# Recognizing ribosomal protein bS20 with a nanobody

A lone tyrosine sits among lysines and arginines on a helical face of small ribosomal subunit protein bS20 from Verrucomicrobiota. That face is the target of a 122-residue nanobody. All structures and binding outcomes here are computed predictions, not measurements.

Target sequence: MPNIKSAKRRMRSDEVKQTRNRGVKSSLKTAERRLDDAIKDGKKETTVAALKDVNSSYDRAVKQGVVNASKASRKKSRLAKRVNAAV

Starting binder: QVQLVETGGGLVQPGGSLRLSCTASGYTSSRDASNWVRQAPGKGLEWLSGIEDDDGYTYYVDSVKGRFTISRDNAKNTLYLQMNSLQPDDTAVYFCARGFPYDGDVDDLDYWGQGTQVTVSS

In silico complex, binder last:
Amino acid sequence: MPNIKSAKRRMRSDEVKQTRNRGVKSSLKTAERRLDDAIKDGKKETTVAALKDVNSSYDRAVKQGVVNASKASRKKSRLAKRVNAAV
Amino acid sequence: QVQLVETGGGLVQPGGSLRLSCTASGYTSSRDASNWVRQAPGKGLEWLSGIEDDDGYTYYVDSVKGRFTISRDNAKNTLYLQMNSLQPDDTAVYFCARGFPYDGDVDDLDYWGQGTQVTVSS
């Protein structure tokens, strides 16, 4: 297990930029987890709301430079497909 | 629980080729991409390539584009990295890892194998 990666990254990285990017990625992961949970629970209204939140989070991440627009577009499309298959 | 095991490393001469394999066991959860990462002696982790679970879309860091090819065989739960035109500075431990590589940051990757050594030397 490469447990030393975090220590090496902090030694080499700009702490301010790294902290901001980490916060944006954490928000994306949280939004996706909420969507996954909503799909699993079978609650249609909650699932649609969670998808909107994920899409907004990816749009913000693109504006912040954390993920490029092409990658974000593919991710949003895949998540919409999962939602459509579940509802 | 996910387990990842890399194989296929070894000693190769400059200009040579190797194909690395990564066999997954256990279930792959909502993590949606598989990746190759390397660590050269005395250096940090470098993300190299990723492949998305859903549509097989591939990503590469510029330094390996055209020389390395990521692929997978879903029937065998196996990820591959074909490495061509290897040079001494490709010497590293190569890891497979699971996670979505938002900006190529290895901290985005949650599950890791133990690595396989690749040595490029004459």

Numbering runs sequentially along each chain, without an antibody scheme. Initially, the binder's Y102 in CDR3 lies against that tyrosine, target Y58. Nearby binder aspartates pair with target K25, while CDR2 tyrosines rest on target K71 and R74. Each candidate derives from the parent sequence, the best design so far.

## S to Y at position 30, R to I at 31, Y to W at 102

In CDR1, S30 has no steady contact and R31 grazes target K29. Binder Y102 lies against target K25, L28, K29 and Y58. With these substitutions, the binder is predicted to bind less strongly. No reliable pose emerges to explain why.

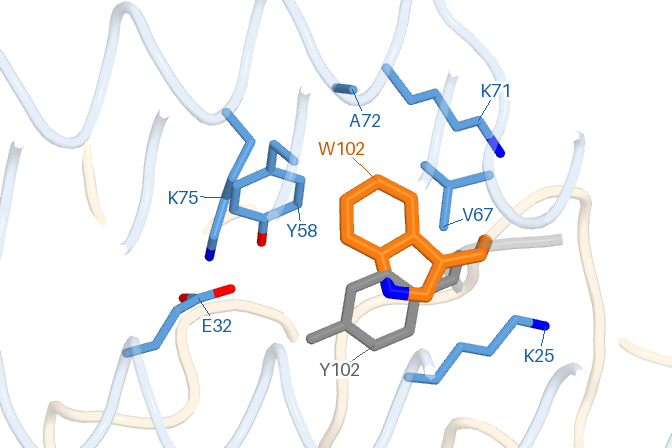
Y to W at position 102 near target K25, Y58 and K71, with the old side chain gray, the new orange and target residues blue. Dashes in these pictures mark polar contacts in a single prediction; only those that persist from model to model count as bonds in the text.

## D to Y at position 54, D to Q at 103, D to W at 107

D54 in CDR2 brushes target R78. In CDR3, D103 forms a salt bridge with target K25, and D107 has no lasting partner. Binding-wise, this candidate is predicted to be impaired. Its placement is uncertain, but removing acids plausibly weakens attraction to this basic surface.

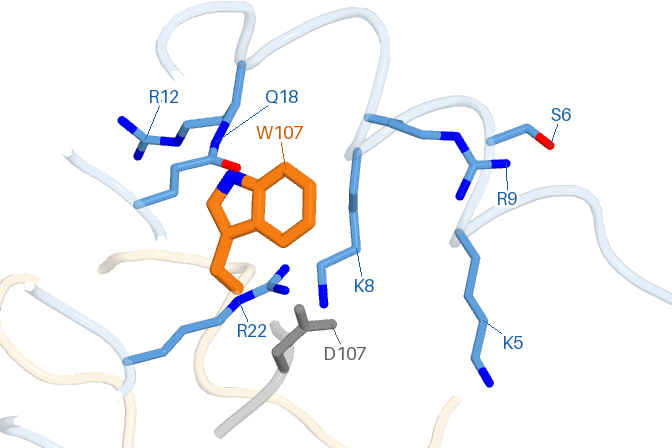
D to W at position 107, with target R9, R12 and R22.

## R to I at position 31, Y to W at 102

Binder R31 skims target K29, while Y102 adjoins target Y58 and hydrogen-bonds through its backbone to target K71. After both substitutions, the binder is expected to lose affinity. No dependable pose results, and this loss occurs with position 30 untouched.

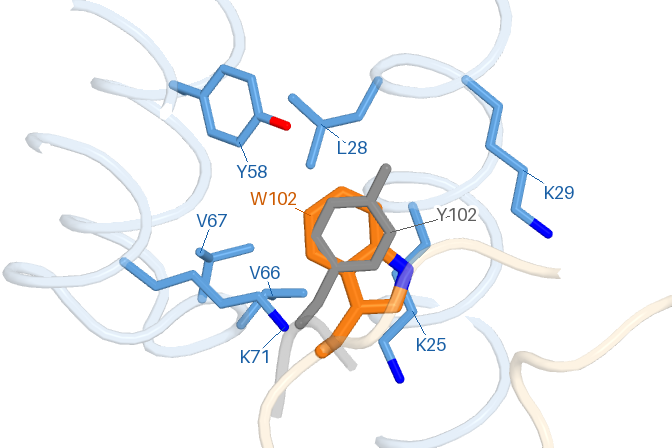
Y to W at position 102, with target L28, K29 and Y58.

## E to G at position 52, D to N at 53, Y to W at 57

Within CDR2, E52 just reaches target R74, Y57 rests against it, and D53 has no steady contact. These substitutions appear to impair predicted binding. The geometry is unresolved, though lost negative charge or a looser loop could contribute.

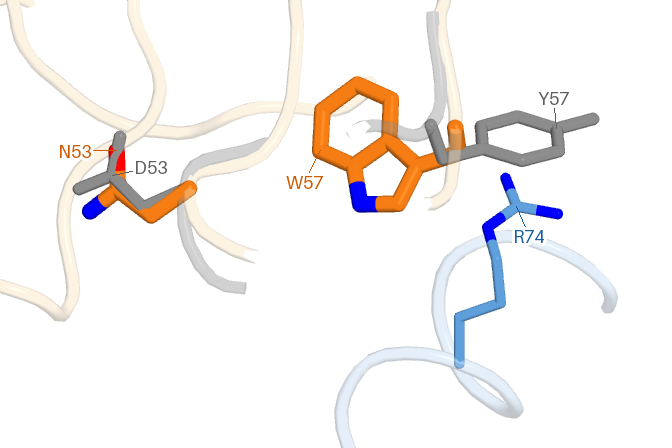
Y to W at position 57 and D to N at 53, overlaid on the parent's pose, with target R74.

## S to Y at position 30, P to N at 101, V to P at 106

Binder S30 and V106 lack stable contacts, while the backbone of P101 in CDR3 hydrogen-bonds to target K71. So substituted, the binder is predicted to bind more strongly, and it becomes the parent sequence.

Binder Y30 lightly touches target D36 and R82, N101 keeps the backbone bond, and P106 remains without a partner. Binder D103 now also lies against target K25. Relocating a proline may favor a useful CDR3 shape, although no substitution can be credited alone.

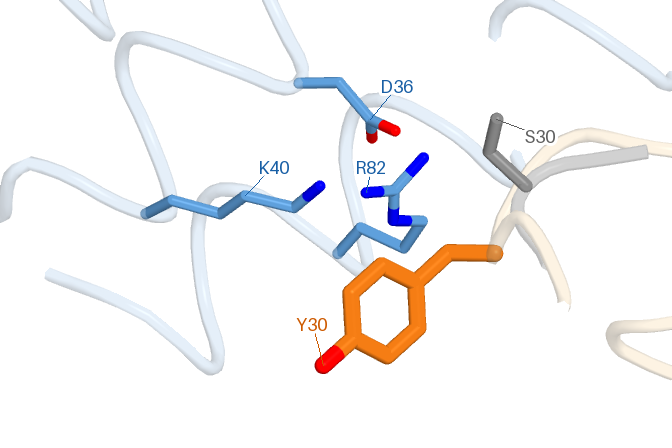
S to Y at position 30, with target D36, K40 and R82.

## R to V at position 31, F to D at 100, N to L at 101

Binder R31 now grazes target K75, F100 in CDR3 leans on target K71 and K75, and N101 holds the backbone bond to K71. In binding terms, the modelled candidate is impaired. It has no trustworthy pose, but aspartate may be a poor replacement for a ring lying along lysine's hydrocarbon stem.

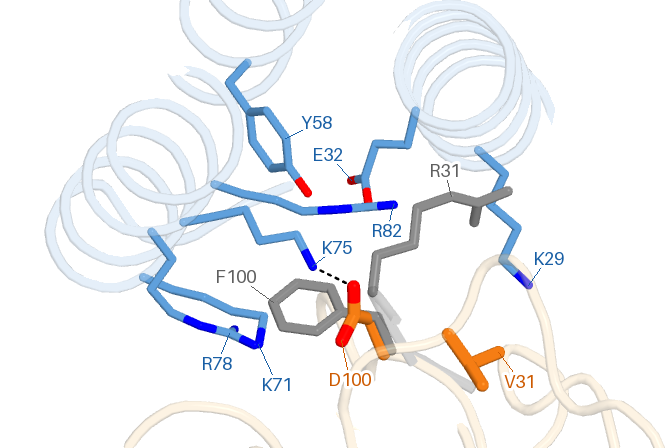
R to V at position 31 and F to D at 100, with target K29, K71 and K75.

## N to E at position 101, Y to V at 102, D to Q at 108

Binder N101 bonds to target K71, while Y102 nestles among target K25, L28, K29, Y58 and V67 and hydrogen-bonds to target E32. Also in CDR3, D108 pairs with target K25. After these substitutions, computed affinity falls far below the parent's. No clear pose remains, and losing both an aromatic anchor and a salt bridge is a plausible cause.

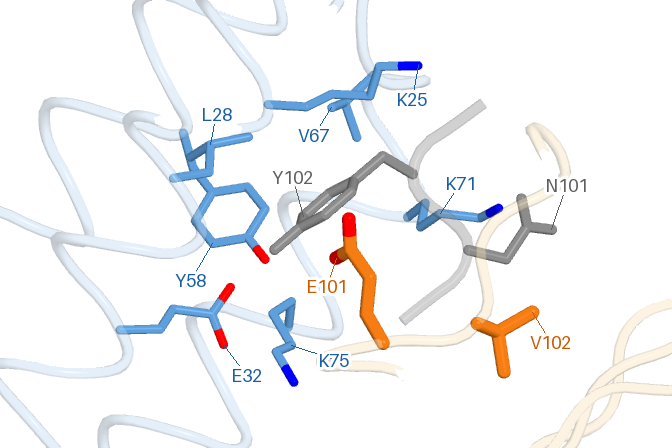
Y to V at position 102 and N to E at 101, overlaid on the parent's pose, with target L28, Y58 and K71.

## A to S at position 33, Y to W at 102

A33 in CDR1 makes no steady contact, and binder Y102 sits against target Y58 while bonding to target E32. The pair appears to weaken modelled binding. Without a settled pose, one can only suggest that this sequence accommodates the larger ring poorly.

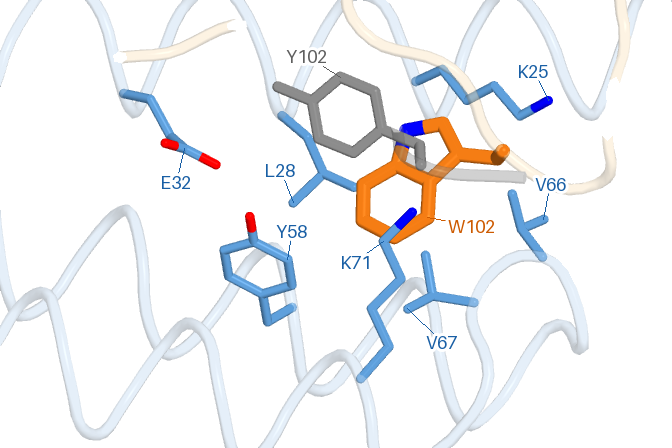
Y to W at position 102, with target E32, Y58 and V67.

## Y to E at position 57, Y to W at 59

In CDR2, Y57 lies against target R74 and hydrogen-bonds to it, while Y59 rests on target K71. If both are replaced, the binder is expected to bind less strongly. The pose is uncertain, but an added acid may not compensate for disturbed ring contacts.

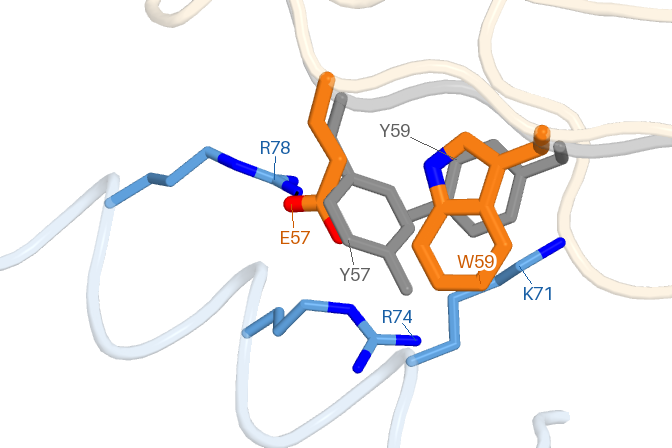
Y to W at position 59 and Y to E at 57, with target K71, R74 and R78.

## R to I at position 31, D to E at 53, Y to W at 102

Binder R31 brushes target K75, D53 has no regular partner, and Y102 occupies the patch around target Y58. Binding-wise, this candidate is predicted to be greatly improved, and all three substitutions pass into the parent sequence.

Binder W102 fits against target K25, L28, K29, Y58 and V67, hydrogen-bonding to Y58 in place of E32. Binder I31 grazes target R33, and E53 stays unengaged. Binder S29 and Y30 settle against R33 too, while F100 leaves target K71 and K75, and D103 keeps only its salt bridge to target K25.

The broad indole may cover the nonpolar patch better. Yet every earlier candidate carrying it lost ground, so any benefit probably depends on the surrounding loops.

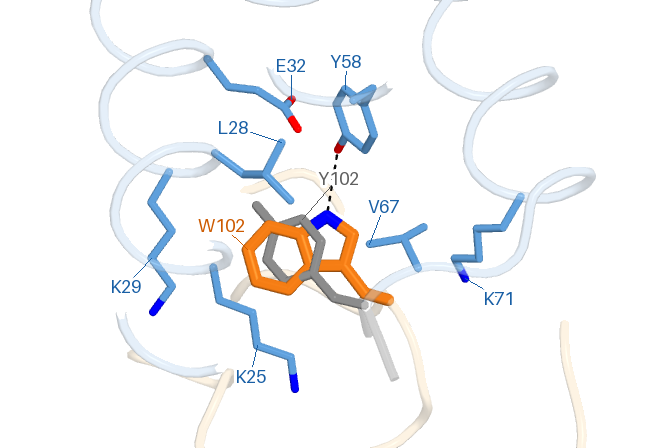
Y to W at position 102, with target L28, Y58 and V67.

## D to G at position 32, D to S at 108

D32 in CDR1 pairs with target K75, despite the nearby like charge of target E32. Binder D108 pairs with target K25 and makes a backbone hydrogen bond to target K29. After these substitutions, the binder shows a large predicted loss of affinity. No reliable pose is found, perhaps because both loops lose a charged anchor.

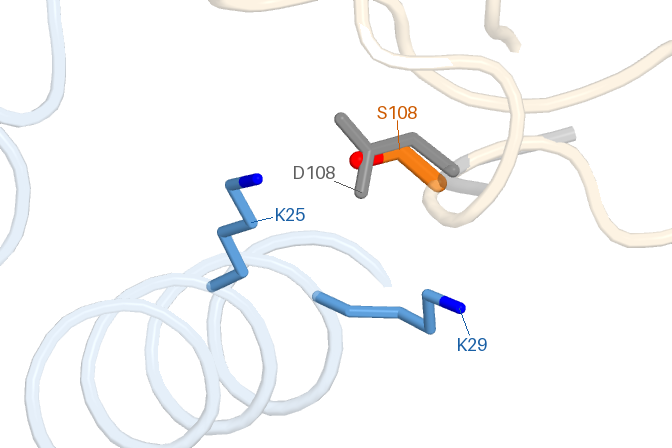
D to S at position 108, with target K25 and K29.

## D to S at position 55, W to Y at 102, D to N at 110

D55 in CDR2 forms salt bridges with target R74 and R78, as D110 in CDR3 does with target K29 and R33. Binder W102 bonds to target Y58. Replacing them appears to impair computed binding.

Binder S55 only skims R74 and R78, and N110 has no steady contact. Binder Y102 bonds to target E32 again but loses target Y58 and V67. Elsewhere, CDR1 contacts rearrange. Lost salt bridges and reduced nonpolar coverage probably share responsibility.

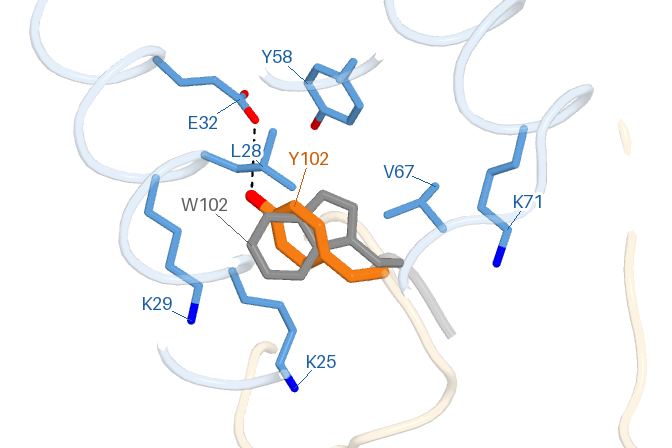
W to Y at position 102, with target E32, Y58 and V67.

## Y to G at position 59, D to E at 103, D to T at 110

Binder Y59 rests on target K71, D103 pairs with target K25, and D110 bridges target K29 and R33. With these substitutions, the binder is predicted to bind far less strongly. Its placement is unresolved, though glycine offers no side chain for packing and threonine no charge.

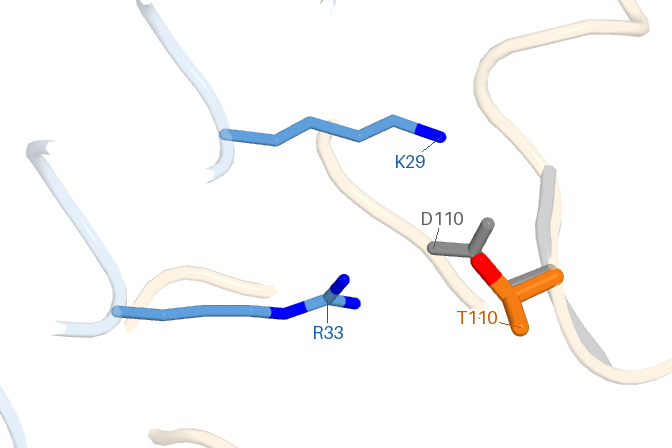
D to T at position 110, overlaid on the parent's pose, with target K29 and R33.

## S to R at position 29, A to S at 33

In CDR1, S29 touches target R33, while A33 has no lasting contact. In binding terms, the modelled candidate is improved, and it becomes the parent sequence.

Binder R29 lies along target R33 despite their like charges and forms a salt bridge with target D37. Binder S33 remains unengaged, and D108 loses its backbone bond to target K29. Arginine's reach to an acidic partner is a likely explanation, though an indirect contribution from serine is possible.

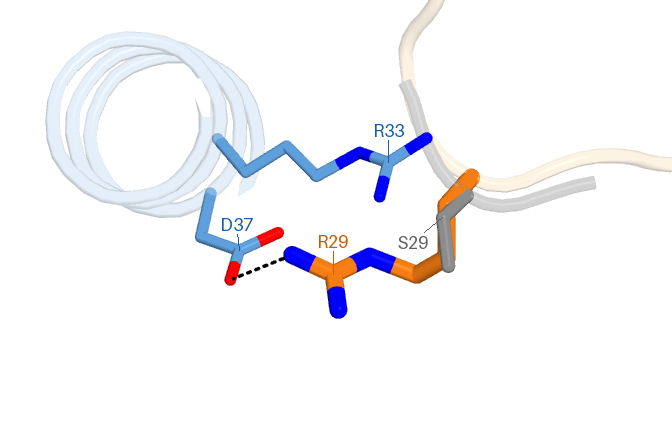
S to R at position 29, with target R33 and D37.

## R to Q at position 29, D to E at 32, D to W at 103

Binder R29, D32 and D103 pair with target D37, K75 and K25, respectively. After these substitutions, predicted affinity drops steeply. There is no dependable pose, but two of these positions lose their charge, and the longer acid might meet more repulsion from target E32.

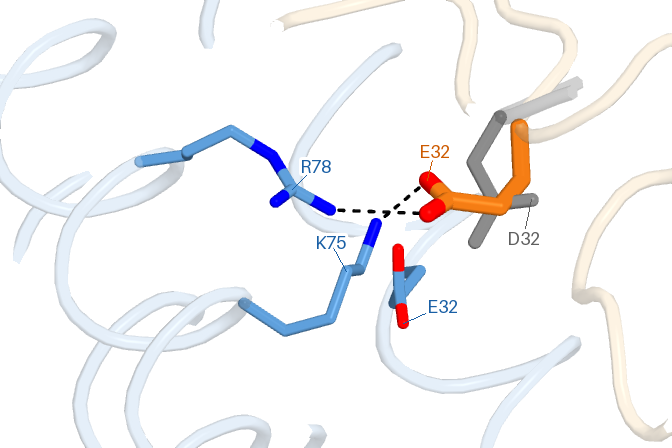
D to E at binder position 32, with target E32, K75 and R78.

## R to D at position 29, Y to E at 59, D to Y at 110

Binder R29 pairs with target D37, Y59 leans on target K71, and D110 bridges target K29 and R33. Together, these substitutions appear to leave predicted binding about unchanged, so the parent sequence stays.

Binder D29 only grazes target R33, and Y110 lies against target K29, while E59 gains salt bridges to target K71 and R74. The new charge pairs may offset those lost.

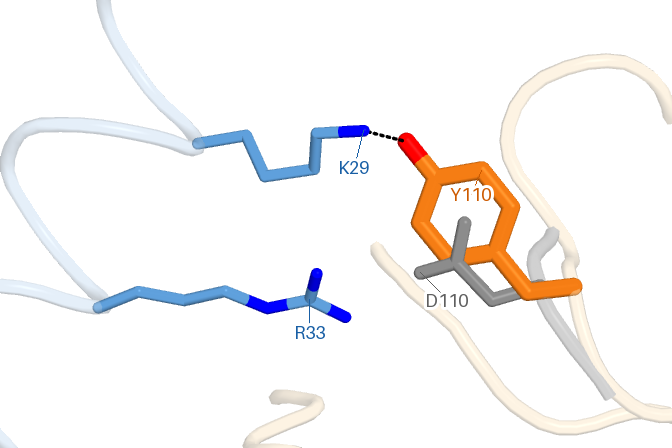
D to Y at position 110, with target K29 and R33.

## The resulting design

The best design is the candidate that introduces R29 and S33. It also inherits Y30, I31, E53, N101, W102 and P106, and is predicted to bind far more strongly than the starting binder.

Final binder: QVQLVETGGGLVQPGGSLRLSCTASGYTRYIDSSNWVRQAPGKGLEWLSGIEEDDGYTYYVDSVKGRFTISRDNAKNTLYLQMNSLQPDDTAVYFCARGFNWDGDPDDLDYWGQGTQVTVSS

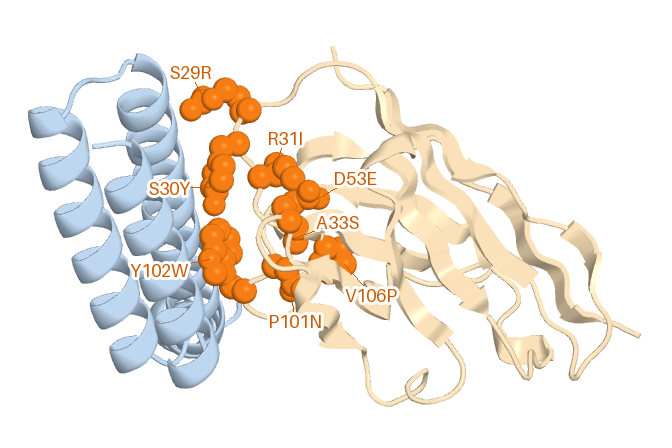
The whole final complex, with the target pale blue, the binder pale orange and side chains that differ from the start as orange spheres.

## What this target asks of a binder

The predictions favor an aromatic anchor surrounded by acids. Binder position 102 covers target L28, Y58 and V67, with tryptophan favored only in a suitable sequence context. Further rings at binder positions 30, 57, 59 and 100 lie along charged target side chains, although glutamate at 59 is tolerated in one combination.

Acids at binder positions 103, 105 and 108 meet target K25, and those at 52, 54 and 55 meet target R74 or R78. Binder D32 pairs with target K75, and D110 with target K29 and R33. A long basic side chain at binder position 29 can reach target D37.

The predictions disfavor shrinking the rings at 100 and 102, or removing salt bridges without supplying others. Because every candidate changes several residues, these preferences are best applied as combinations.